Mutating a minibinder against a BRO1 domain-containing protein

The target is a BRO1 domain-containing protein from Ditylum brightwellii.

Target sequence: MMYEMVMTLATLAIGKIGAASDARNIRDYPLAGRELKKAAGMVQCLAEEQLPQWVSHKSSSDTLGKDLPVEASIGFCEAFQILCLAVGQQMAVATVLAKPTVPNYSLLAKLCLGISEHMELFNSTMNSKAALEKEKIDSDFFTVIAFETQFHRALSLYFSARSLWDAHDFGVAIPMMK

Starting binder sequence: SFRRAAARIFKRFFADNAVDLVIEVVSASKEELEAASESRKKKKKKRRDDDDDDEEALSSSVANVERLFELRQKLLS

Co-folded model of the target and the binder:
């Protein structure tokens, strides 16, 4: 009963990230972001409500051994929520850049920094709260996450530098913006 | 299973994460920096310290993003 509820909610979360991927493919970045927030909420519910209830009521027969799927881990679901939010914020960056107007570079710098910080938190949460589950995931995935962390940090620095440089082009020396 | 589906979908997100939009903006900045430098040379204008610092910071950040983008293409290919 509780196992089926957990697997159903996890399956719905996968469906939402799939829907987000489909929306991104047609360049509907706001929809993609909304679907990722739904997925984040579903795994938050797993981590904070459903899995703690299962742990408090379970007996030895309820687990049927030791090899549970990763979505049965509170720590993994916490990490997964963080990753969904990071990718959702990537869709916010894409939303801003897809507009035909000059973007707010200071905002983009903050968004990219936030993405980098969420990806660092995902990695640290996997290491501290989901180390066993991490072993079940292809190490190439974590290599990609580590790279994306660096890339978004570099983008944050670029957008910040661009904002300051543009401030000089208004013909007013604005050193206080530095 | 959940882990395989999630990993596959997120890897595609990273591969197709609207990188073309980002690289267009970065490339435009490189062209603007080169044009600004050429304009100063033709006018023989002295650089001020604030202009040099902001231009150097932007130029350095563009170079770093371009380097990381090349590595990204190798990683995701």
């Amino acid at each position: 009963m509780m196992y089926e509820m957990v697997m159903t909610l996890a399956t719905l979360a996968i469906g939402k990230i799939g829907a987000a991927s489909d929306a991104r493919n047609i360049r509907d970045y706001p929809l993609a972001g909304r679907e990722l927030k739904k997925a984040a909420g579903m795994v938050q519910c797993l981590a904070e409500e459903q899995l703690p209830q299962w742990v408090s009521h379970k007996s030895s027969s309820d687990t049927l051994g030791k090899d549970l799927p990763v979505e049965a881990s509170i720590g993994f679901c916490e990490a997964f929520q963080i990753l969904c939010l990071a990718v959702g914020q990537q869709m916010a960056v894409a939303t801003v850049l897809a507009k035909p107007t000059v973007p707010n570079y200071s905002l983009l710098a903050k968004l990219c920094l936030g993405i980098s910080e969420h990806m660092e938190l995902f990695n640290s949460t996997m290491n501290s709260k989901a180390a066993l589950e991490k072993e079940k995931i292809d190490s190439d995935f974590f290599t990609v996450i580590a790279f994306e962390t660096q890339f978004h940090r570099a983008l944050s620095l670029y957008f910040s530098a661009r904002s300051l440089w543009d401030a000089h082009d208004f013909g007013v020396a604005i050193p206080m913006m530095k | 299973s959940f882990r395989r589906a999630a990993a596959r979908i997120f890897k595609r997100f990273f591969a197709d994460n609207a990188v073309d939009l980002v690289i267009e903006v970065v490339s435009a900045s490189k062209e603007e920096l080169e044009a600004a430098s050429e304009s100063r040379k033709k006018k023989k204008k002295k650089r001020r310290d604030d202009d040099d610092d902001d231009e150097e910071a932007l130029s350095s950040s563009v170079a770093n993003v371009e380097r990381l983008f090349e590595l990204r293409q190798k990683l995701l290919s």

All structures and binding effects described here come from computed models of the complex, not from measurements.

1. Problem: In the binder's first helix, Ala5 touches target Ile14, and Phe10 lies against Ile17, Phe80, Leu83, Cys84, Val87 and Phe141. In its second, Val22 meets target Leu97 and Leu155. What do Ala5→Leu, Phe10→Leu and Val22→Thr do together? Solution: Predicted binding hardly moves, and the starting design remains the baseline. Leu5 still touches Ile14, Leu10 keeps only Ile17, Phe80 and Leu83, and Thr22 meets Leu155 and Phe159. The smaller leucine may preserve enough of the hydrophobic contact at position 10.

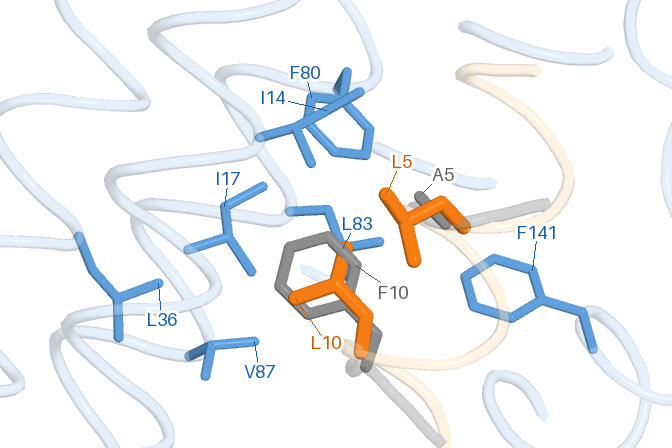
Phe10→Leu and Ala5→Leu near target Ile14, Ile17, Phe80 and Leu83, with old side chains gray, new ones orange and target residues blue. These views use one predicted model apiece and draw its polar contacts as dashes; a bond that most other predictions lack is treated as absent in the text.

2. Problem: Binder Leu58, in the third helix, rests against target Tyr158, Ala161, Arg162 and Trp165. How does Leu58→Gln fare? Solution: It is predicted to diminish binding sharply, so the baseline stands. The complex cannot be modelled with confidence. A polar amide probably suits this largely nonpolar patch poorly.

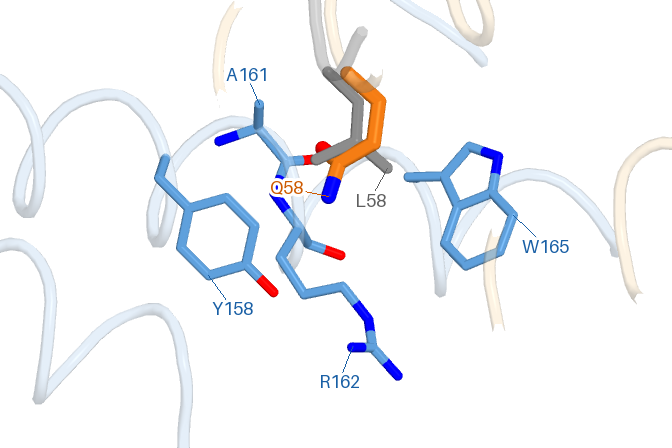
Leu58→Gln with target Tyr158, Ala161, Arg162 and Trp165.

3. Problem: Binder Phe2, at the start of the first helix, contacts target Ala10, Ile14, Glu71, Phe76 and Phe80. What follows from Phe2→Tyr with Leu58→Met? Solution: The pair leaves predicted binding about level and is not kept. Tyr2 trades Ala10 and the phenylalanines for Met7 and Thr11, hydrogen bonding to the Thr11 backbone. Met58 keeps all of leucine's partners, consistent with a preference for nonpolar bulk there.

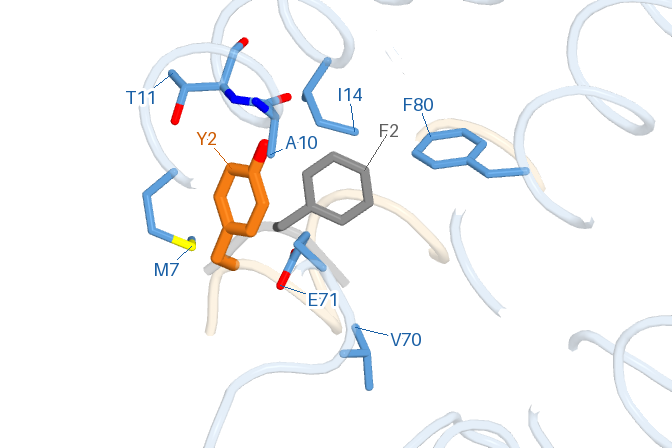
Phe2→Tyr with target Met7, Ala10, Thr11, Ile14, Glu71 and Phe80.

4. Problem: Along the binder's third helix, Ser61 touches target Tyr158, while Val65 touches Ala154 and Leu155. What is the effect of Ser61→Glu and Val65→Tyr? Solution: Together they are predicted to diminish binding greatly, and both are dropped. Glu61 lies against Leu157, Tyr158 and Ala161, and Tyr65 against Phe151 and Leu155. A charge among nonpolar groups could be costly, as could a large ring between closely packed helices.

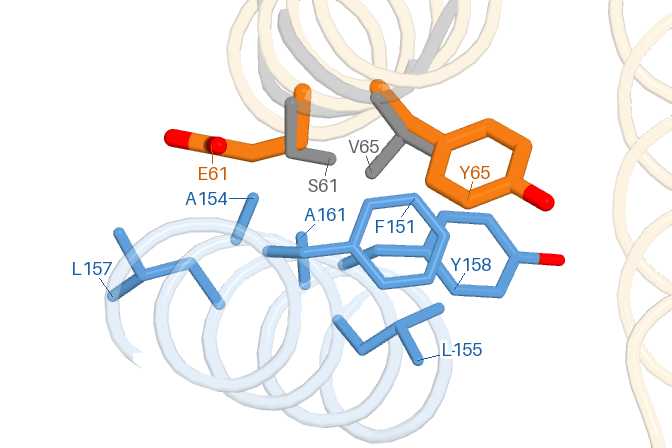
Ser61→Glu and Val65→Tyr with target Phe151, Ala154, Leu155, Leu157 and Tyr158.

5. Problem: Binder Phe14, in the first helix, contacts target Val87, Met119, Val144, Ile145 and Glu148. Asp54, in the third, hydrogen bonds to target His168. What happens with Phe14→Val and Asp54→Ile? Solution: Little change in binding is predicted, and the baseline stays. Val14 reaches only Ile145 and Glu148, while Ile54 lies against Trp165 and His168. Binder Lys11 gains a salt bridge to target Asp140. These gains may offset the lost aromatic packing.

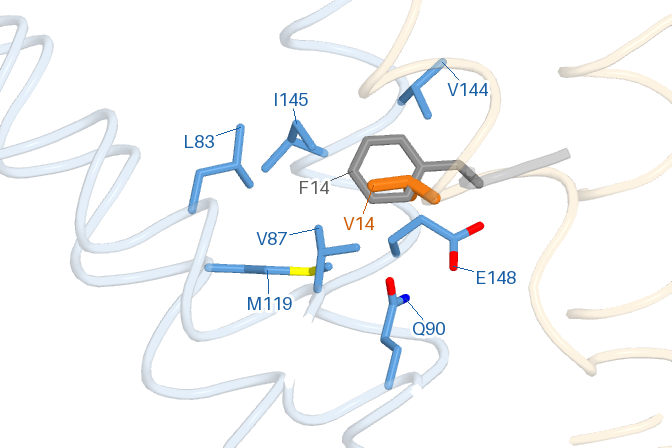
Phe14→Val with target Val87, Met119, Val144, Ile145 and Glu148.

6. Problem: Binder Asp54 has target His168 as its only partner. What does Asp54→Trp do alone? Solution: Predicted binding is essentially unchanged, so aspartate stays. Trp54 also hydrogen bonds to His168 and adds contact with Leu164. This position seems to accept very different side chains.

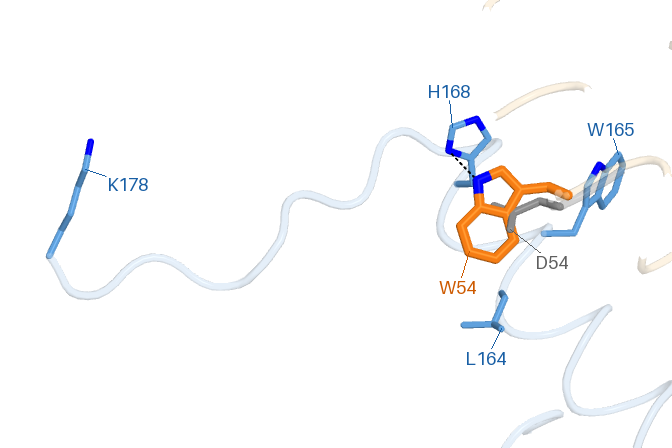
Asp54→Trp with target Leu164, Trp165 and His168.

7. Problem: Binder Ala18, in the loop between the first two helices, touches target Tyr29 and Ala94. How does Ala18→Met fare? Solution: This mutation is predicted to boost binding and enters the baseline. Met18 contacts Val93, Ala94 and His152, and binder Leu21 shifts from target Ala98 to Ala94. The long, flexible side chain probably fills space that alanine leaves empty.

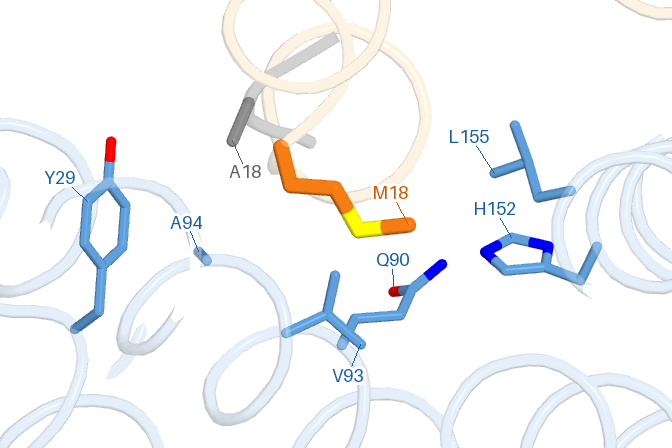
Ala18→Met with target Tyr29, Val93, Ala94 and His152.

8. Problem: Binder Phe14 sits in its mostly hydrophobic pocket. Glu32, in the second helix, forms a salt bridge with target Arg162 and touches Trp165. Arg72, in the third, pairs with target Glu148 and touches Phe147 and Phe151. What comes of Phe14→Tyr, Glu32→Ile and Arg72→Ile? Solution: The combination is predicted to diminish binding severely and is discarded. No reliable placement of the binder emerges. Burying a hydroxyl or removing the salt bridges could be responsible, but the effects cannot be separated.

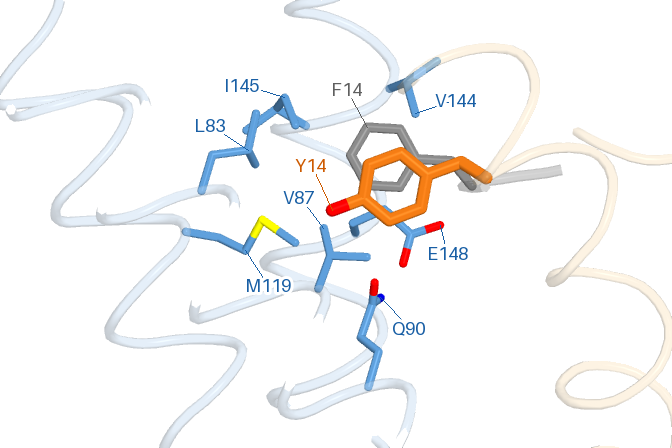
Phe14→Tyr with target Val87, Met119, Val144, Ile145 and Glu148.

9. Problem: Binder Arg72 offers a charge to target Glu148 and packing to Phe147 and Phe151. What does Arg72→Gln do alone? Solution: The prediction is for similar binding, and arginine is retained. Gln72 touches only Phe147, while binder Phe69 picks up Phe151 and binder Asp20 pairs with target Arg27. The Glu148 salt bridge therefore appears dispensable.

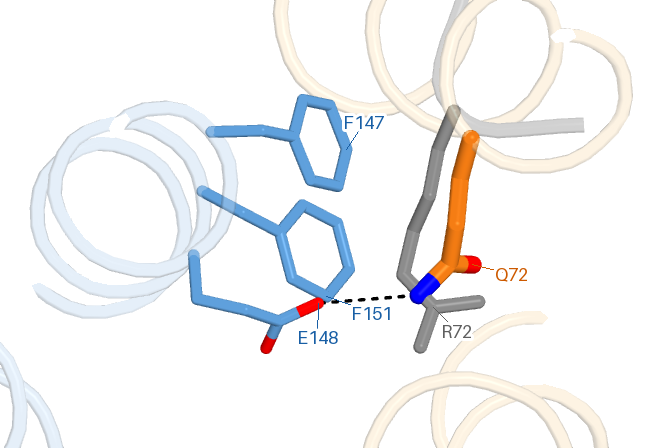
Arg72→Gln with target Phe147, Glu148 and Phe151.

10. Problem: Binder Val25, in the second helix, touches target Tyr158 and hydrogen bonds to it through the backbone. Glu32 and Leu58 both meet target Arg162 and Trp165. What about Val25→Leu, Glu32→Asp and Leu58→Met? Solution: Binding is expected to stay much the same, and none is adopted. Leu25 keeps the backbone bond, and Met58 again matches leucine's contacts. The shorter Asp32 loses the salt bridge and only grazes Trp165, suggesting that this ion pair is not essential either.

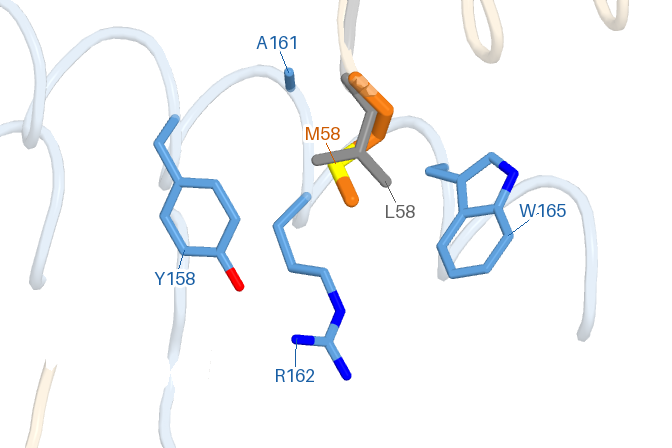
Leu58→Met with target Tyr158, Ala161, Arg162 and Trp165.

11. Problem: Binder Lys11, in the first helix, touches target Phe141, and Leu58 occupies the patch between target Tyr158 and Trp165. What results from Lys11→Ala and Leu58→Tyr? Solution: The design is predicted to boost binding and becomes the baseline. Ala11 makes no lasting target contact. Tyr58 keeps leucine's partners and adds a hydrogen bond to Arg162, while binder Glu32 gains one to Trp165. A ring that both packs and hydrogen bonds is a plausible explanation, though neither mutation is tested alone.

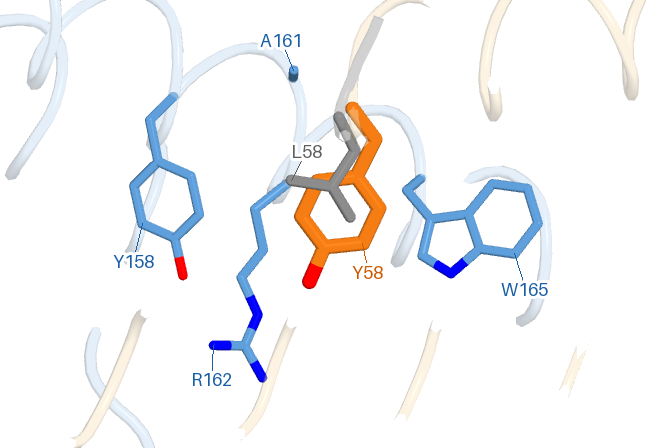
Leu58→Tyr with target Tyr158, Ala161, Arg162 and Trp165.

12. Problem: Binder Ile9, in the first helix, touches target Ile17, and Arg72 now touches only target Phe147. How do Ile9→Asn and Arg72→Ile fare? Solution: They are predicted to diminish binding steeply, so the baseline holds. The model gives no trustworthy complex. Asparagine may cost hydrophobic contact and helix stability. Ile72 also appears in design 8, which makes it a suspect without isolating it.

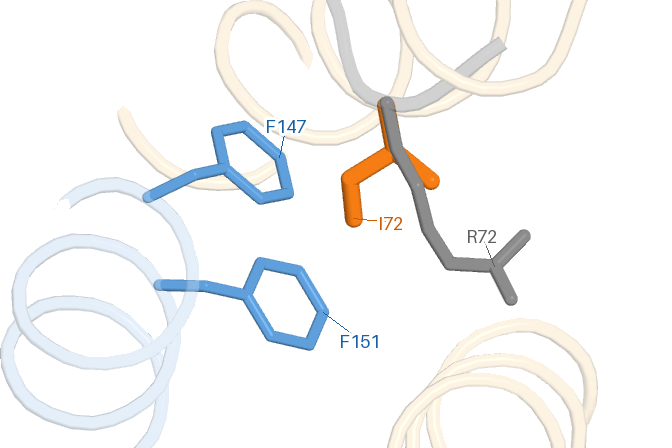
Arg72→Ile with target Phe147 and Phe151.

13. Problem: Binder Asp20, in the second helix, has no steady partner in the baseline. Tyr58 hydrogen bonds to target Arg162, and Arg72 touches Phe147. What do Asp20→Glu, Tyr58→Leu and Arg72→Gln do? Solution: This set is predicted to diminish binding and is not carried forward. Glu20 forms a salt bridge with Arg27 and Gln72 hydrogen bonds to Glu148, but Leu58 lacks the bond to Arg162. Since Arg72→Gln is neutral in design 9, losing tyrosine is a likely contributor.

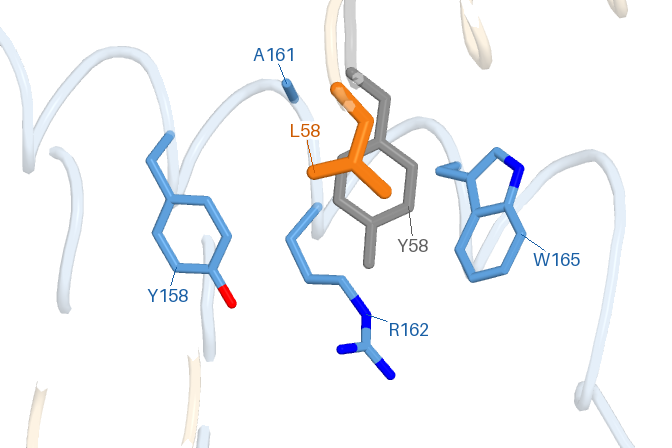
Tyr58→Leu with target Tyr158, Ala161, Arg162 and Trp165.

14. Problem: Binder Phe14 lies among target Val87, Met119, Phe141, Val144, Ile145 and Glu148, while Tyr58 and Arg72 sit as before. What follows from Phe14→Lys, Tyr58→Trp and Arg72→Gln? Solution: These mutations are predicted to diminish binding drastically, leaving the baseline in place. The binder's position becomes uncertain. Lysine would put a charge in a mostly hydrophobic pocket, and tryptophan may be too bulky at position 58. Either could account for the result.

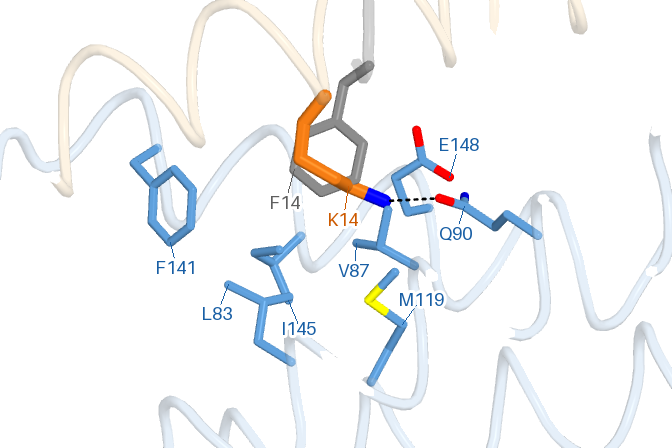
Phe14→Lys with target Val87, Met119, Phe141, Ile145 and Glu148.

15. Problem: In the binder's first helix, Ala7 has no steady contact, and Phe13 touches target Ala20, Ser21, Arg24, Leu36, Val87 and Met91. Leu21, in the second, meets target Tyr29, Ala94 and Leu97. What is the effect of Ala7→Glu, Phe13→Leu and Leu21→Glu? Solution: Jointly they are predicted to boost binding, and all are kept. Glu7 touches Ile137 and hydrogen bonds to the Asp138 backbone, despite the nearby like charge. Leu13 retains Ser21, Arg24 and Val87. Glu21 still touches Leu97, forms a salt bridge with Arg27 and hydrogen bonds to Tyr29. The polar gains may outweigh the reduced packing, but no mutation can be credited individually.

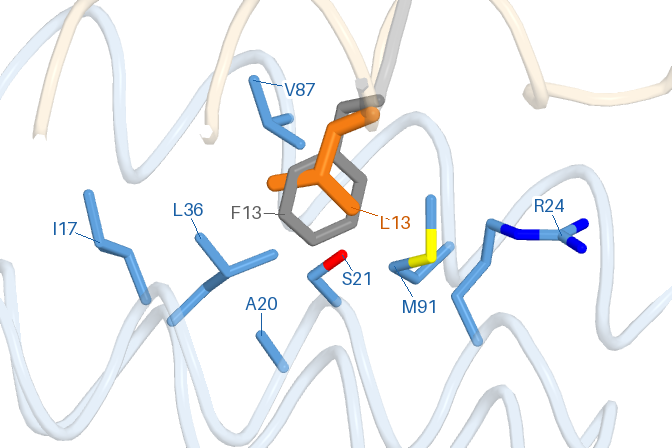
Phe13→Leu with target Ala20, Ser21, Arg24, Leu36, Val87 and Met91.

Design 15 is the best overall, with a confidently modelled interface and far better predicted binding than the start. It carries Ala7→Glu, Lys11→Ala, Phe13→Leu, Ala18→Met, Leu21→Glu and Leu58→Tyr.

Final binder sequence: SFRRAAERIFARLFADNMVDEVIEVVSASKEELEAASESRKKKKKKRRDDDDDDEEAYSSSVANVERLFELRQKLLS

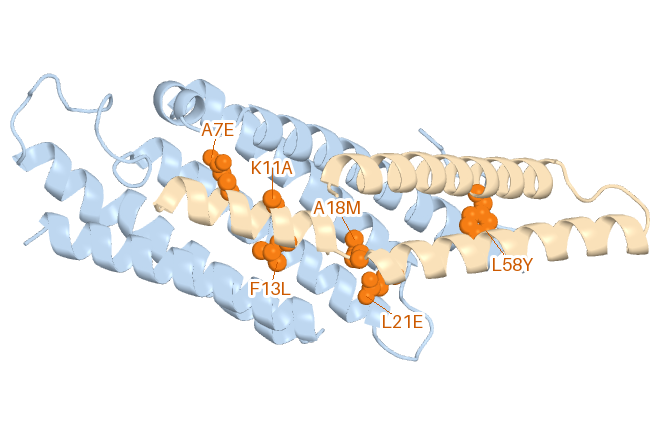
The final complex, with the target pale blue, the binder pale orange and side chains that differ from the start as orange spheres.

What does this target want from a binder? The predictions favor hydrophobic side chains at binder positions 2, 9, 10, 13 and 14, covering the surface around target Ile14, Ile17, Phe80, Val87 and Ile145, with some latitude in size. They favor methionine over alanine at 18, beside target Val93 and Ala94. At 58, between target Tyr158 and Trp165, leucine and methionine serve, but tyrosine appears best. The best design also keeps small residues at 61 and 65, and places glutamates at 7 and 21, where the target offers polar partners.

The clearest thing to avoid is glutamine at 58. Also suspect, though seen only in combinations, are asparagine at 9, tyrosine or lysine at 14, isoleucine at 32 or 72, tryptophan at 58, glutamate at 61 and tyrosine at 65.